# Side-chain swaps in a minibinder against an actinomycete polyketide cyclase family protein

A phenylalanine, set among leucine and valine side chains on a helix of the target, was the most distinctive residue of the site examined here. Beside this nonpolar patch lay a proline- and methionine-bearing loop and several arginines and lysines. The target was an Actinomycetes protein of the polyketide cyclase / dehydrase and lipid transport family, possibly a single domain of a longer chain. All structures and effects on binding described here were inferred by computation, and none was measured.

Target sequence: MGEFEVVRHTVISAQPEQVHALIADLRRWREWSPWEDLDPALRREYSGPESGPGARYSWQGNRKAGAGTMEIVTDTGREVGVRLEFRKPMRATNDVTFTLAPVGTTSTEVAWRMRGERTGLGAVFAAVIPMDRLIGKDFEKGLARLRVAAESGA

Starting binder sequence: GLTPDQVQEVTDVILFLKDVVPDYQQKVRAIKARGGRSRDDKAEIASQERLIRRIKAVIRALTAFLIYELNQ

Modelled complex:
């Protein structure tokens, strides 16, 4: 039984609170998510609190965008934990964590981590698809967009 | 054997991978279109081409697996 992990990080010239606001509000992911452009007809549903623990998002899109849900499960202001569940292309549960650490008085280091377990068909998929290479570039793109959003509008 | 849900899941993965291959191919073409001759550009092209080859190999393996399972 094995796990995979993808981690990327960046430093953003904005206060932790400004960066946090873009992450803890799932509606605001549209401003920076690397996957926002995959399906212009994406069906989105939001429920629960506007931000923080209990906030939920579900999507259903074309084959590239897939379908699934996200729920914020923890939020300390410096760490946001998200349960990410795919239904398409295959069922998978991943634990996503954003960590926000102050850098000096003007900046924030953001780490975007995703962990998943390899079970059943998912284990076969993860064993032959290098998740770090497949997803890591998307994380880099998303963090670059997050930096732009936080630095320009925060 | 595979259940109907498992068959659909394997099929969905195959089709997803087939749909994303052109996107990676376009990334390589874009690097080449802007010159593509620096050491960094050549390294990026090679990296993307390796990923494309791995994805295609996975598509072939999963397709063969699915065909085998459906013929049992």
């Amino acid at each position: 039984m094995g796990e995979f992990e993808v981690v990327r990080h960046t430093v953003i010239s904005a206060q932790p609170e400004q960066v946090h606001a873009l992450i803890a509000d799932l509606r605001r992911w549209r401003e920076w998510s690397p996957w926002e452009d995959l399906d212009p007809a994406l069906r989105r549903e939001y429920s629960g609190p506007e931000s923080g623990p209990g906030a939920r998002y579900s999507w259903q899109g074309n084959r590239k965008a897939g379908a699934g849900t996200m729920e914020i499960v923890t939020d300390t202001g410096r760490e946001v934990g998200v349960r990410l569940e795919f239904r398409k292309p295959m069922r998978a549960t991943n634990d996503v964590t954003f960590t926000l650490a102050p850098v000096g008085t003007t900046s924030t280091e953001v780490a975007w981590r995703m962990r998943g377990e390899r079970t059943g068909l998912g284990a076969v998929f993860a064993a032959v698809i290098p998740m770090d290479r497949l997803i890591g570039k998307d994380f880099e793109k998303g963090l670059a967009r997050l930096r732009v959003a936080a630095e320009s509008g925060a | 054997g595979l259940t109907p849900d498992q068959v659909q899941e394997v099929t969905d993965v195959i089709l997803f991978l087939k749909d994303v291959v052109p996107d990676y191919q376009q990334k390589v073409r874009a690097i080449k279109a802007r010159g593509g001759r620096s050491r960094d550009d050549k390294a990026e092209i090679a990296s993307q081409e390796r990923l494309i080859r791995r994805i295609k190999a996975v598509i072939r393996a999963l397709t063969a697996f699915l065909i085998y399972e459906l013929n049992q």

The 72-residue binder met the target with two helices. Each design applied one or two swaps to the best sequence so far, called the template, and was judged against it.

## Design 1: D19W/R50Q

In the starting binder, D19 on helix 1 formed a salt bridge with target R63 and lay against K64, while R50 on helix 2 sat near the like charge of target R133. Swapping them for tryptophan and glutamine was predicted to be deleterious. The complex could not be modelled with confidence, so the new contacts were unknown. Loss of the salt bridge was a plausible cause.

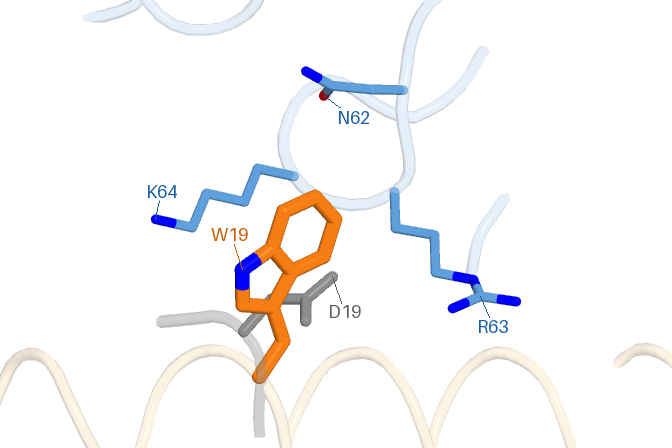
Binder swap D19W beside target N62, R63 and K64, with the old side chain in gray, the new one in orange and target residues in blue. In every panel, a dashed line is a polar contact in that particular model; the description keeps to bonds found in a majority of the models.

## Design 2: R37K

R37, in a binder loop, had no lasting contact with the target. Its replacement by lysine was predicted to be neutral, and the template was kept. The lysine also stayed clear of the target, and a swap that preserved charge away from the interface presumably had little to alter.

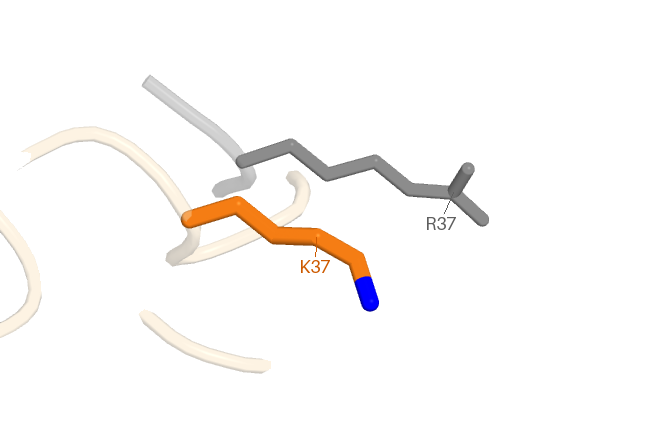
Binder swap R37K, with no target residue near enough to be drawn.

## Design 3: D19H/Y24V

Histidine replaced binder D19, the partner of target R63 and K64, and valine replaced Y24, which touched target L134 from helix 1. The prediction for this pair was deleterious, and no reliable pose emerged. Both designs lacking D19 had thus fared poorly, which suggested a need for its negative charge, although each carried a second swap.

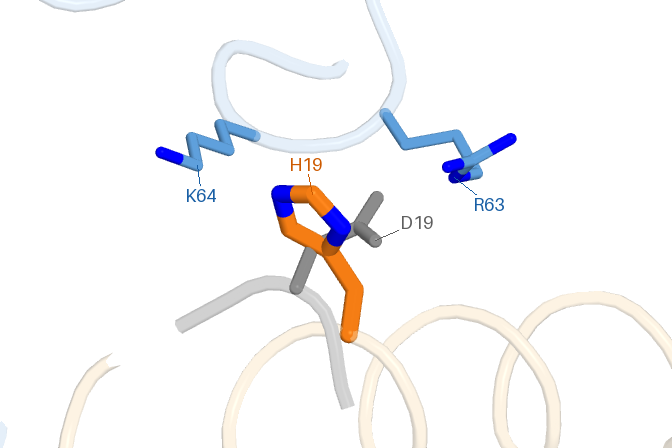
Binder swap D19H near target R63 and K64.

## Design 4: V58A

V58 on binder helix 2 rested against target V128 and I129. Trimming it to alanine was predicted to be strongly beneficial, and this design became the template. Alanine kept both neighbours, and new contacts appeared elsewhere: binder Q6 reached target L121, binder E9 reached target F125, and binder L51 reached target L134. The branched valine had probably acted as a wedge, and a lone methyl group let both helices settle more closely.

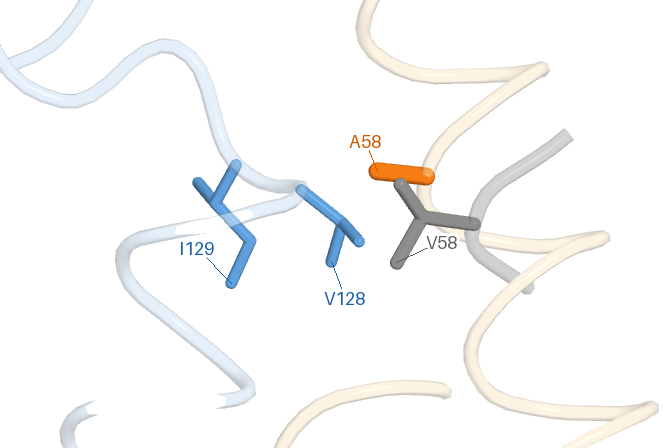
Binder swap V58A against target V128 and I129.

## Design 5: V13F

On helix 1, binder V13 nestled among target P89, M90 and F125. Phenylalanine at this position was predicted to be strongly deleterious. The ring retained those neighbours and added target I129, and binder V20 met target K64. However, binder D12, S47 and L51 lost their respective contacts with target P89, R133 and P130. The ring was probably too large for the space and displaced other parts of the binder.

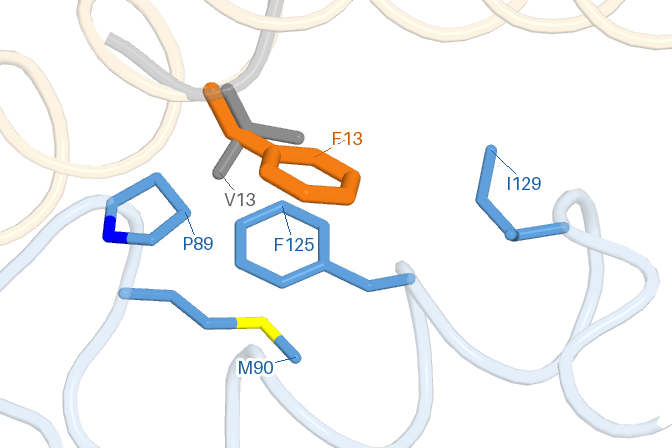
Binder swap V13F among target P89, M90, F125 and I129.

## Design 6: V13F/R54L

The same swap at V13 was paired with leucine in place of R54, a helix 2 residue that touched target P130 close to the positive R133. Together they were predicted to be deleterious, though less severely than V13F alone. Binder F13 contacted target P89, M90 and F125, and L54 stayed on target P130. Binder S47 moved its hydrogen bond from target R133 to K137, and binder L51 traded target P130 for R133. Relief of the repulsion between arginines may have offset part of the cost of the ring.

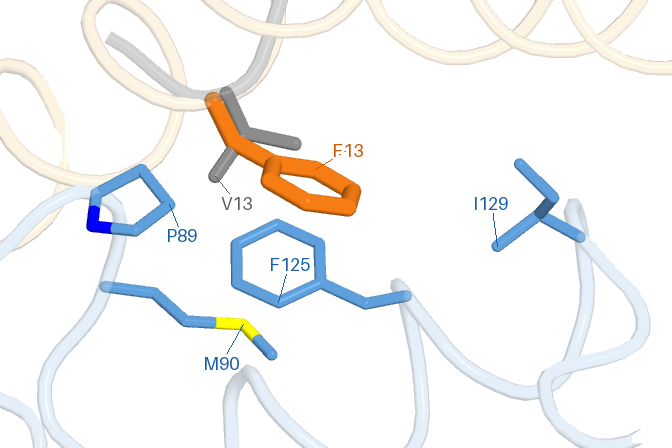
The V13F swap of the paired design, with target P89, M90, F125 and I129.

## Design 7: V13L/L15F

Two helix 1 residues were enlarged: V13, which faced target P89, M90 and F125, and L15, which lay along target R63. The predicted effect was strongly deleterious. Binder L13 exchanged target M90 for I129, while F15 remained on target R63. Binder E9 separated from target L121, as did binder F65 from target V124. Crowding at position 13 was again a reasonable explanation, but a contribution from L15F could not be excluded.

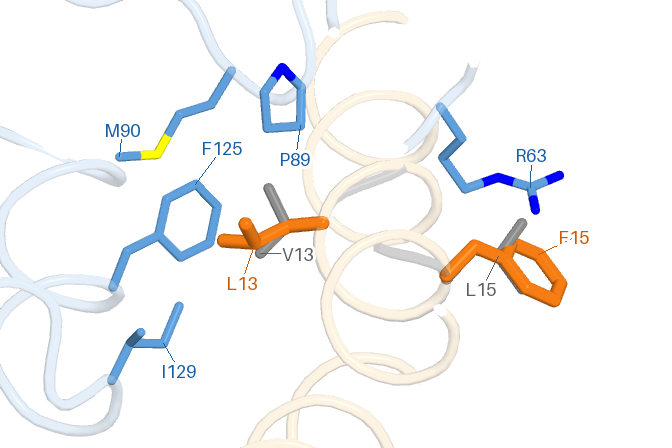
Binder swaps V13L and L15F with target R63, P89, M90, F125 and I129.

## Design 8: V13Q

Glutamine took the place of binder V13 between target P89, M90 and F125, a swap predicted to be deleterious. It touched target F125 and I129 but neither P89 nor M90. Its amide was probably ill suited to these nonpolar surroundings. Every replacement tried here was also longer than valine, consistent with a space that favored a compact side chain.

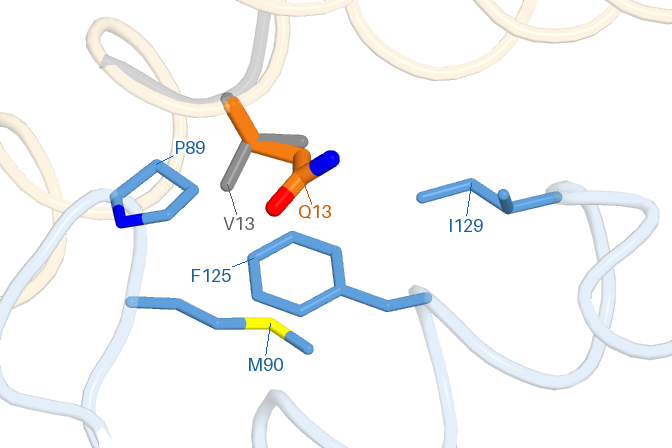
Binder swap V13Q beside target P89, M90, F125 and I129.

## Design 9: Q6L

Q6, near the start of binder helix 1, leaned on target L121. A leucine there was predicted to be deleterious. It touched the same target residue, an apparently good nonpolar match, so the contacts did not explain the result.

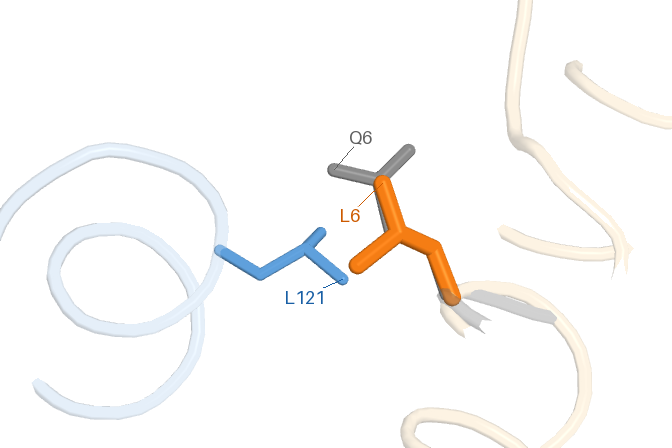
Binder swap Q6L next to target L121.

## Design 10: F16D/A58V

Aspartate replaced F16, which spanned target R63, K64 and P89 from helix 1, and binder A58, beside target V128 and I129, reverted to valine. This combination was predicted to be strongly deleterious, and the binder could not be placed reliably. Undoing V58A might alone have accounted for a large loss, so the cost of exchanging the ring for a short acid remained uncertain.

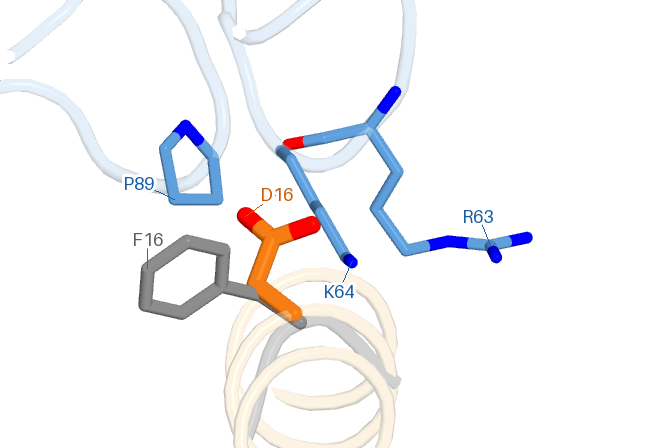
Binder swap F16D, laid onto the earlier design's pose, with target R63, K64 and P89.

## Design 11: V10I

Binder V10 on helix 1 contacted target L121 and F125. Lengthening it by one carbon to isoleucine was predicted to be deleterious. Both contacts survived, but binder F65 no longer reached target L121. The extra bulk may have disturbed the way the two binder helices shared that leucine.

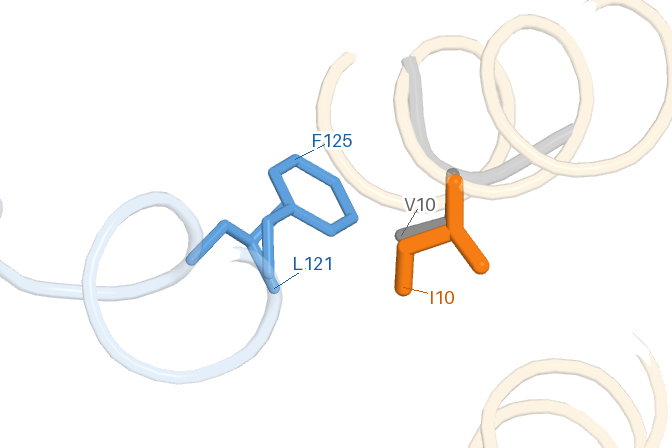
Binder swap V10I against target L121 and F125.

## Design 12: Q48D/R54E

Two acids entered helix 2, replacing Q48, which only grazed target K137, and R54, which lay on target P130 near R133. The pair was predicted to be beneficial and joined V58A in the template. Binder D48 formed a salt bridge with target K137, and binder E54 formed one with target R133 while still touching P130. Binder Y24 shifted from target L134 to K137, binder S47 gained a hydrogen bond to that lysine, and binder R50 came against target R133, although binder I55 left target L134. Better charge complementarity with this basic helix was the likely reason, but this design alone could not apportion the credit.

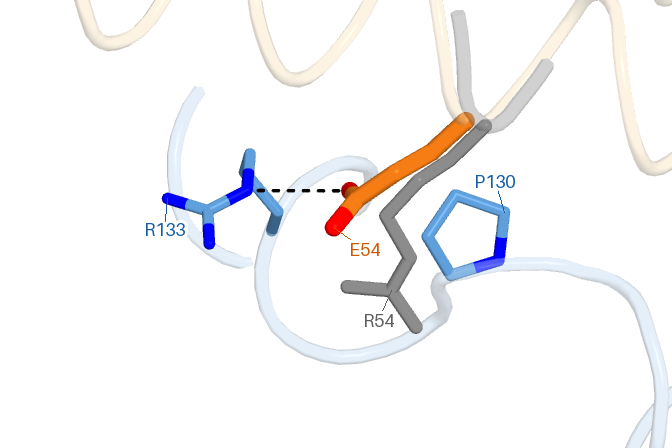
Binder swap R54E with target P130 and R133.

## Design 13: Q6E/R50Q

Binder Q6, on target L121, became glutamate, and binder R50, against the like-charged target R133, became glutamine. The outcome was predicted to be neutral, and neither swap was retained. Both new residues kept their predecessors' partners. The repulsion at position 50 disappeared, but binder K27 now approached target K137, perhaps exchanging one unfavorable pairing for another.

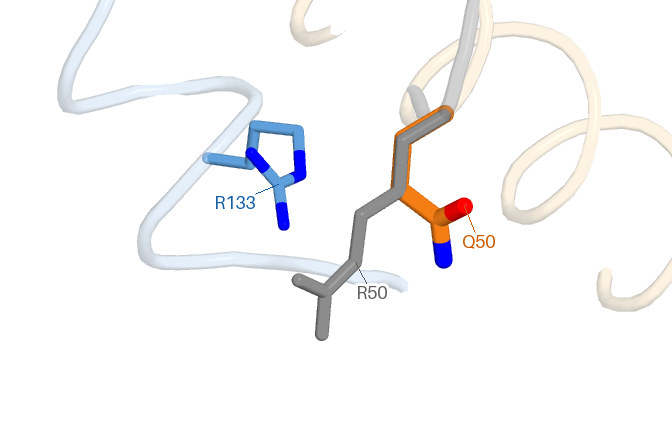
Binder swap R50Q beside target R133.

## Design 14: R50Q/E69K

Glutamine again replaced binder R50 next to target R133, this time with a charge reversal at E69, a helix 2 residue without a stable target partner. These swaps too were predicted to be neutral, leaving the template unchanged. Q50 stayed against target R133, K69 remained unengaged, and binder D12 gained a salt bridge with target K88. The charge at position 50 therefore seemed to matter little.

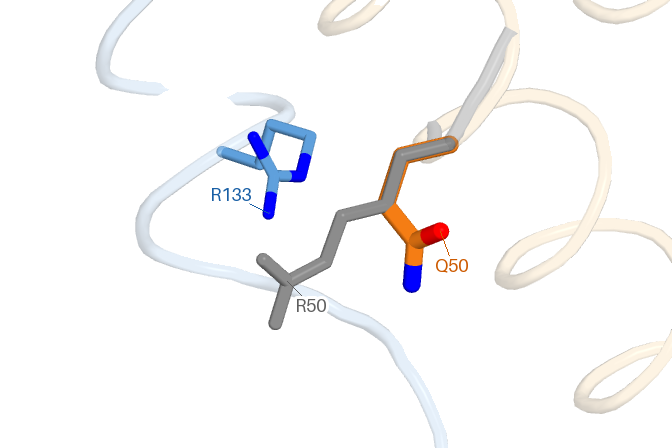
The R50Q swap of this design, shown with target R133.

## Design 15: A61W/L62W

Tryptophans replaced two helix 2 neighbours: A61, which touched target V128, and L62, which touched target F125 and V128. The double swap was predicted to be deleterious. W61 covered target V124 and V128, and W62 met target V124 and F125. On the other helix, binder E9 lost its hydrogen bond to the backbone of target R91 and its contacts with L121 and F125. The bulky rings probably levered that end of helix 1 away.

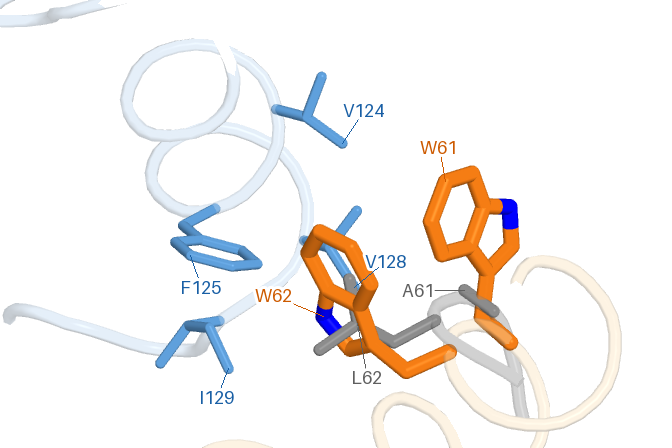
Binder swaps A61W and L62W with target V124, F125, V128 and I129.

## Design 16: F16R/L62I

Binder F16, lying across target R63, K64 and P89, became arginine, while binder L62, on target F125 and V128, became isoleucine. A deleterious effect was predicted. R16 held only target K64, adding a hydrogen bond to its backbone, and I62 extended its contacts to target I129. Binder E9 lost the same interactions as in design 15. Since both designs altered L62, its shape may have helped to seat helix 1, though a positive charge beside target R63 and K64 was also a credible cause.

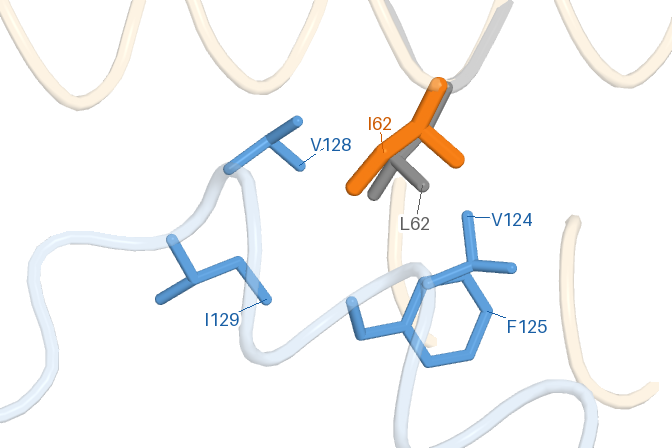
Binder swap L62I among target V124, F125, V128 and I129.

## Design 17: F16M

Binder F16, with its contacts to target R63, K64 and P89, was next changed alone. Methionine was predicted to be neutral and was not carried forward. It touched only target R63, while binder V20 took up contact with target K64. An aromatic ring was apparently dispensable when another sizeable nonpolar side chain stood in.

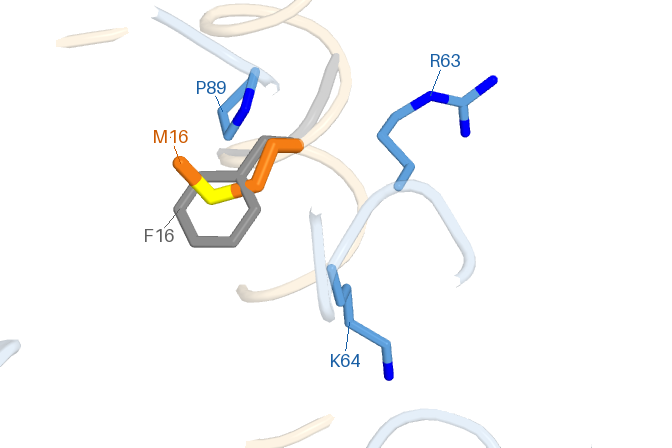
Binder swap F16M with target R63, K64 and P89.

## Design 18: D48N

Binder D48, salt-bridged to target K137, was swapped for its uncharged counterpart, asparagine. The change was predicted to be neutral, so D48 stayed. N48 merely brushed the lysine, and binder Y24 regained target L134. Because the bridge could be lost without evident cost, R54E was probably the main source of the benefit in design 12.

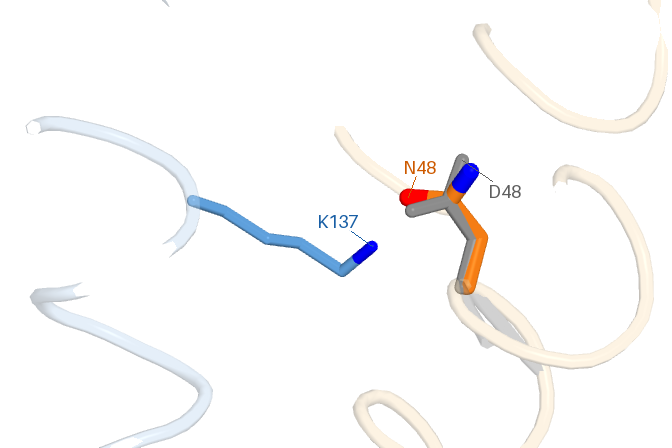
Binder swap D48N near target K137.

## Design 19: E9I/E54W

Isoleucine replaced binder E9, which hydrogen-bonded to the backbone of target R91 and touched M90, L121 and F125. Tryptophan replaced binder E54, the partner of target P130 and R133. Removing both glutamates was predicted to be deleterious. The new side chains kept the packing but neither the hydrogen bond nor the salt bridge. Binder D12 and F16 also left target P89, and binder V13 left target M90. One or both polar interactions probably helped hold the binder in register.

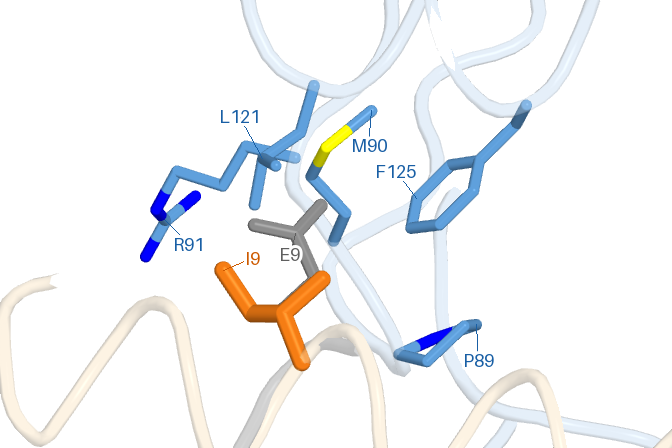
Binder swap E9I with target P89, M90, R91, L121 and F125.

## The final template: Q48D/R54E/V58A

Design 12 was the best overall. Relative to the starting binder, its swaps were together predicted to be strongly beneficial, and its interface was modelled with confidence.

Final binder sequence: GLTPDQVQEVTDVILFLKDVVPDYQQKVRAIKARGGRSRDDKAEIASDERLIREIKAAIRALTAFLIYELNQ

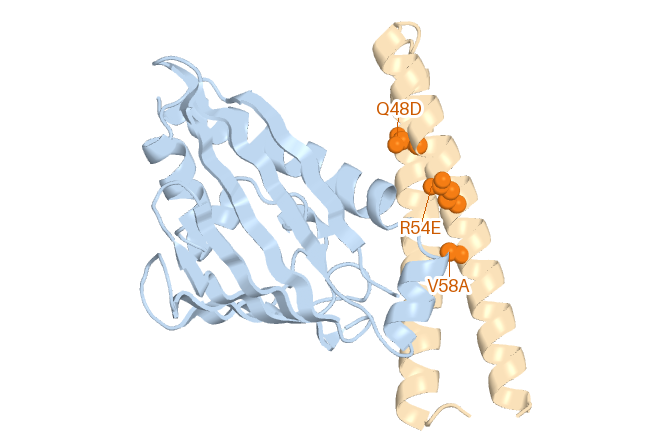
The whole final complex, with the target in pale blue, the binder in pale orange and the side chains that differ from the start as orange spheres.

## What the target wanted from a binder

The predictions favored compact nonpolar side chains against the patch formed by target P89, M90, L121, F125, V128 and I129. Alanine at binder position 58 gave the largest predicted gain, and valine was preferred at positions 10 and 13. Binder A61, L62 and F65 completed this surface, while position 16 accepted phenylalanine or methionine.

Around that core, the predictions favored acids facing the target's basic residues, most clearly binder E54 opposite target R133. Binder D19 opposite target R63, and binder E9 at the backbone of target R91, also appeared worth keeping, although that evidence came from paired swaps. Binder positions 48 and 50 tolerated neutral amides, and position 6 fared better as glutamine than as leucine.

The predictions argued against added bulk at binder positions 10, 13 and 58 and, less directly, against tryptophans at 61 and 62, a charge at 16 or a positive residue at 54. Larger side chains often kept or extended their own contacts while others were lost, so the fit of both helices appeared to matter more than the reach of any one residue.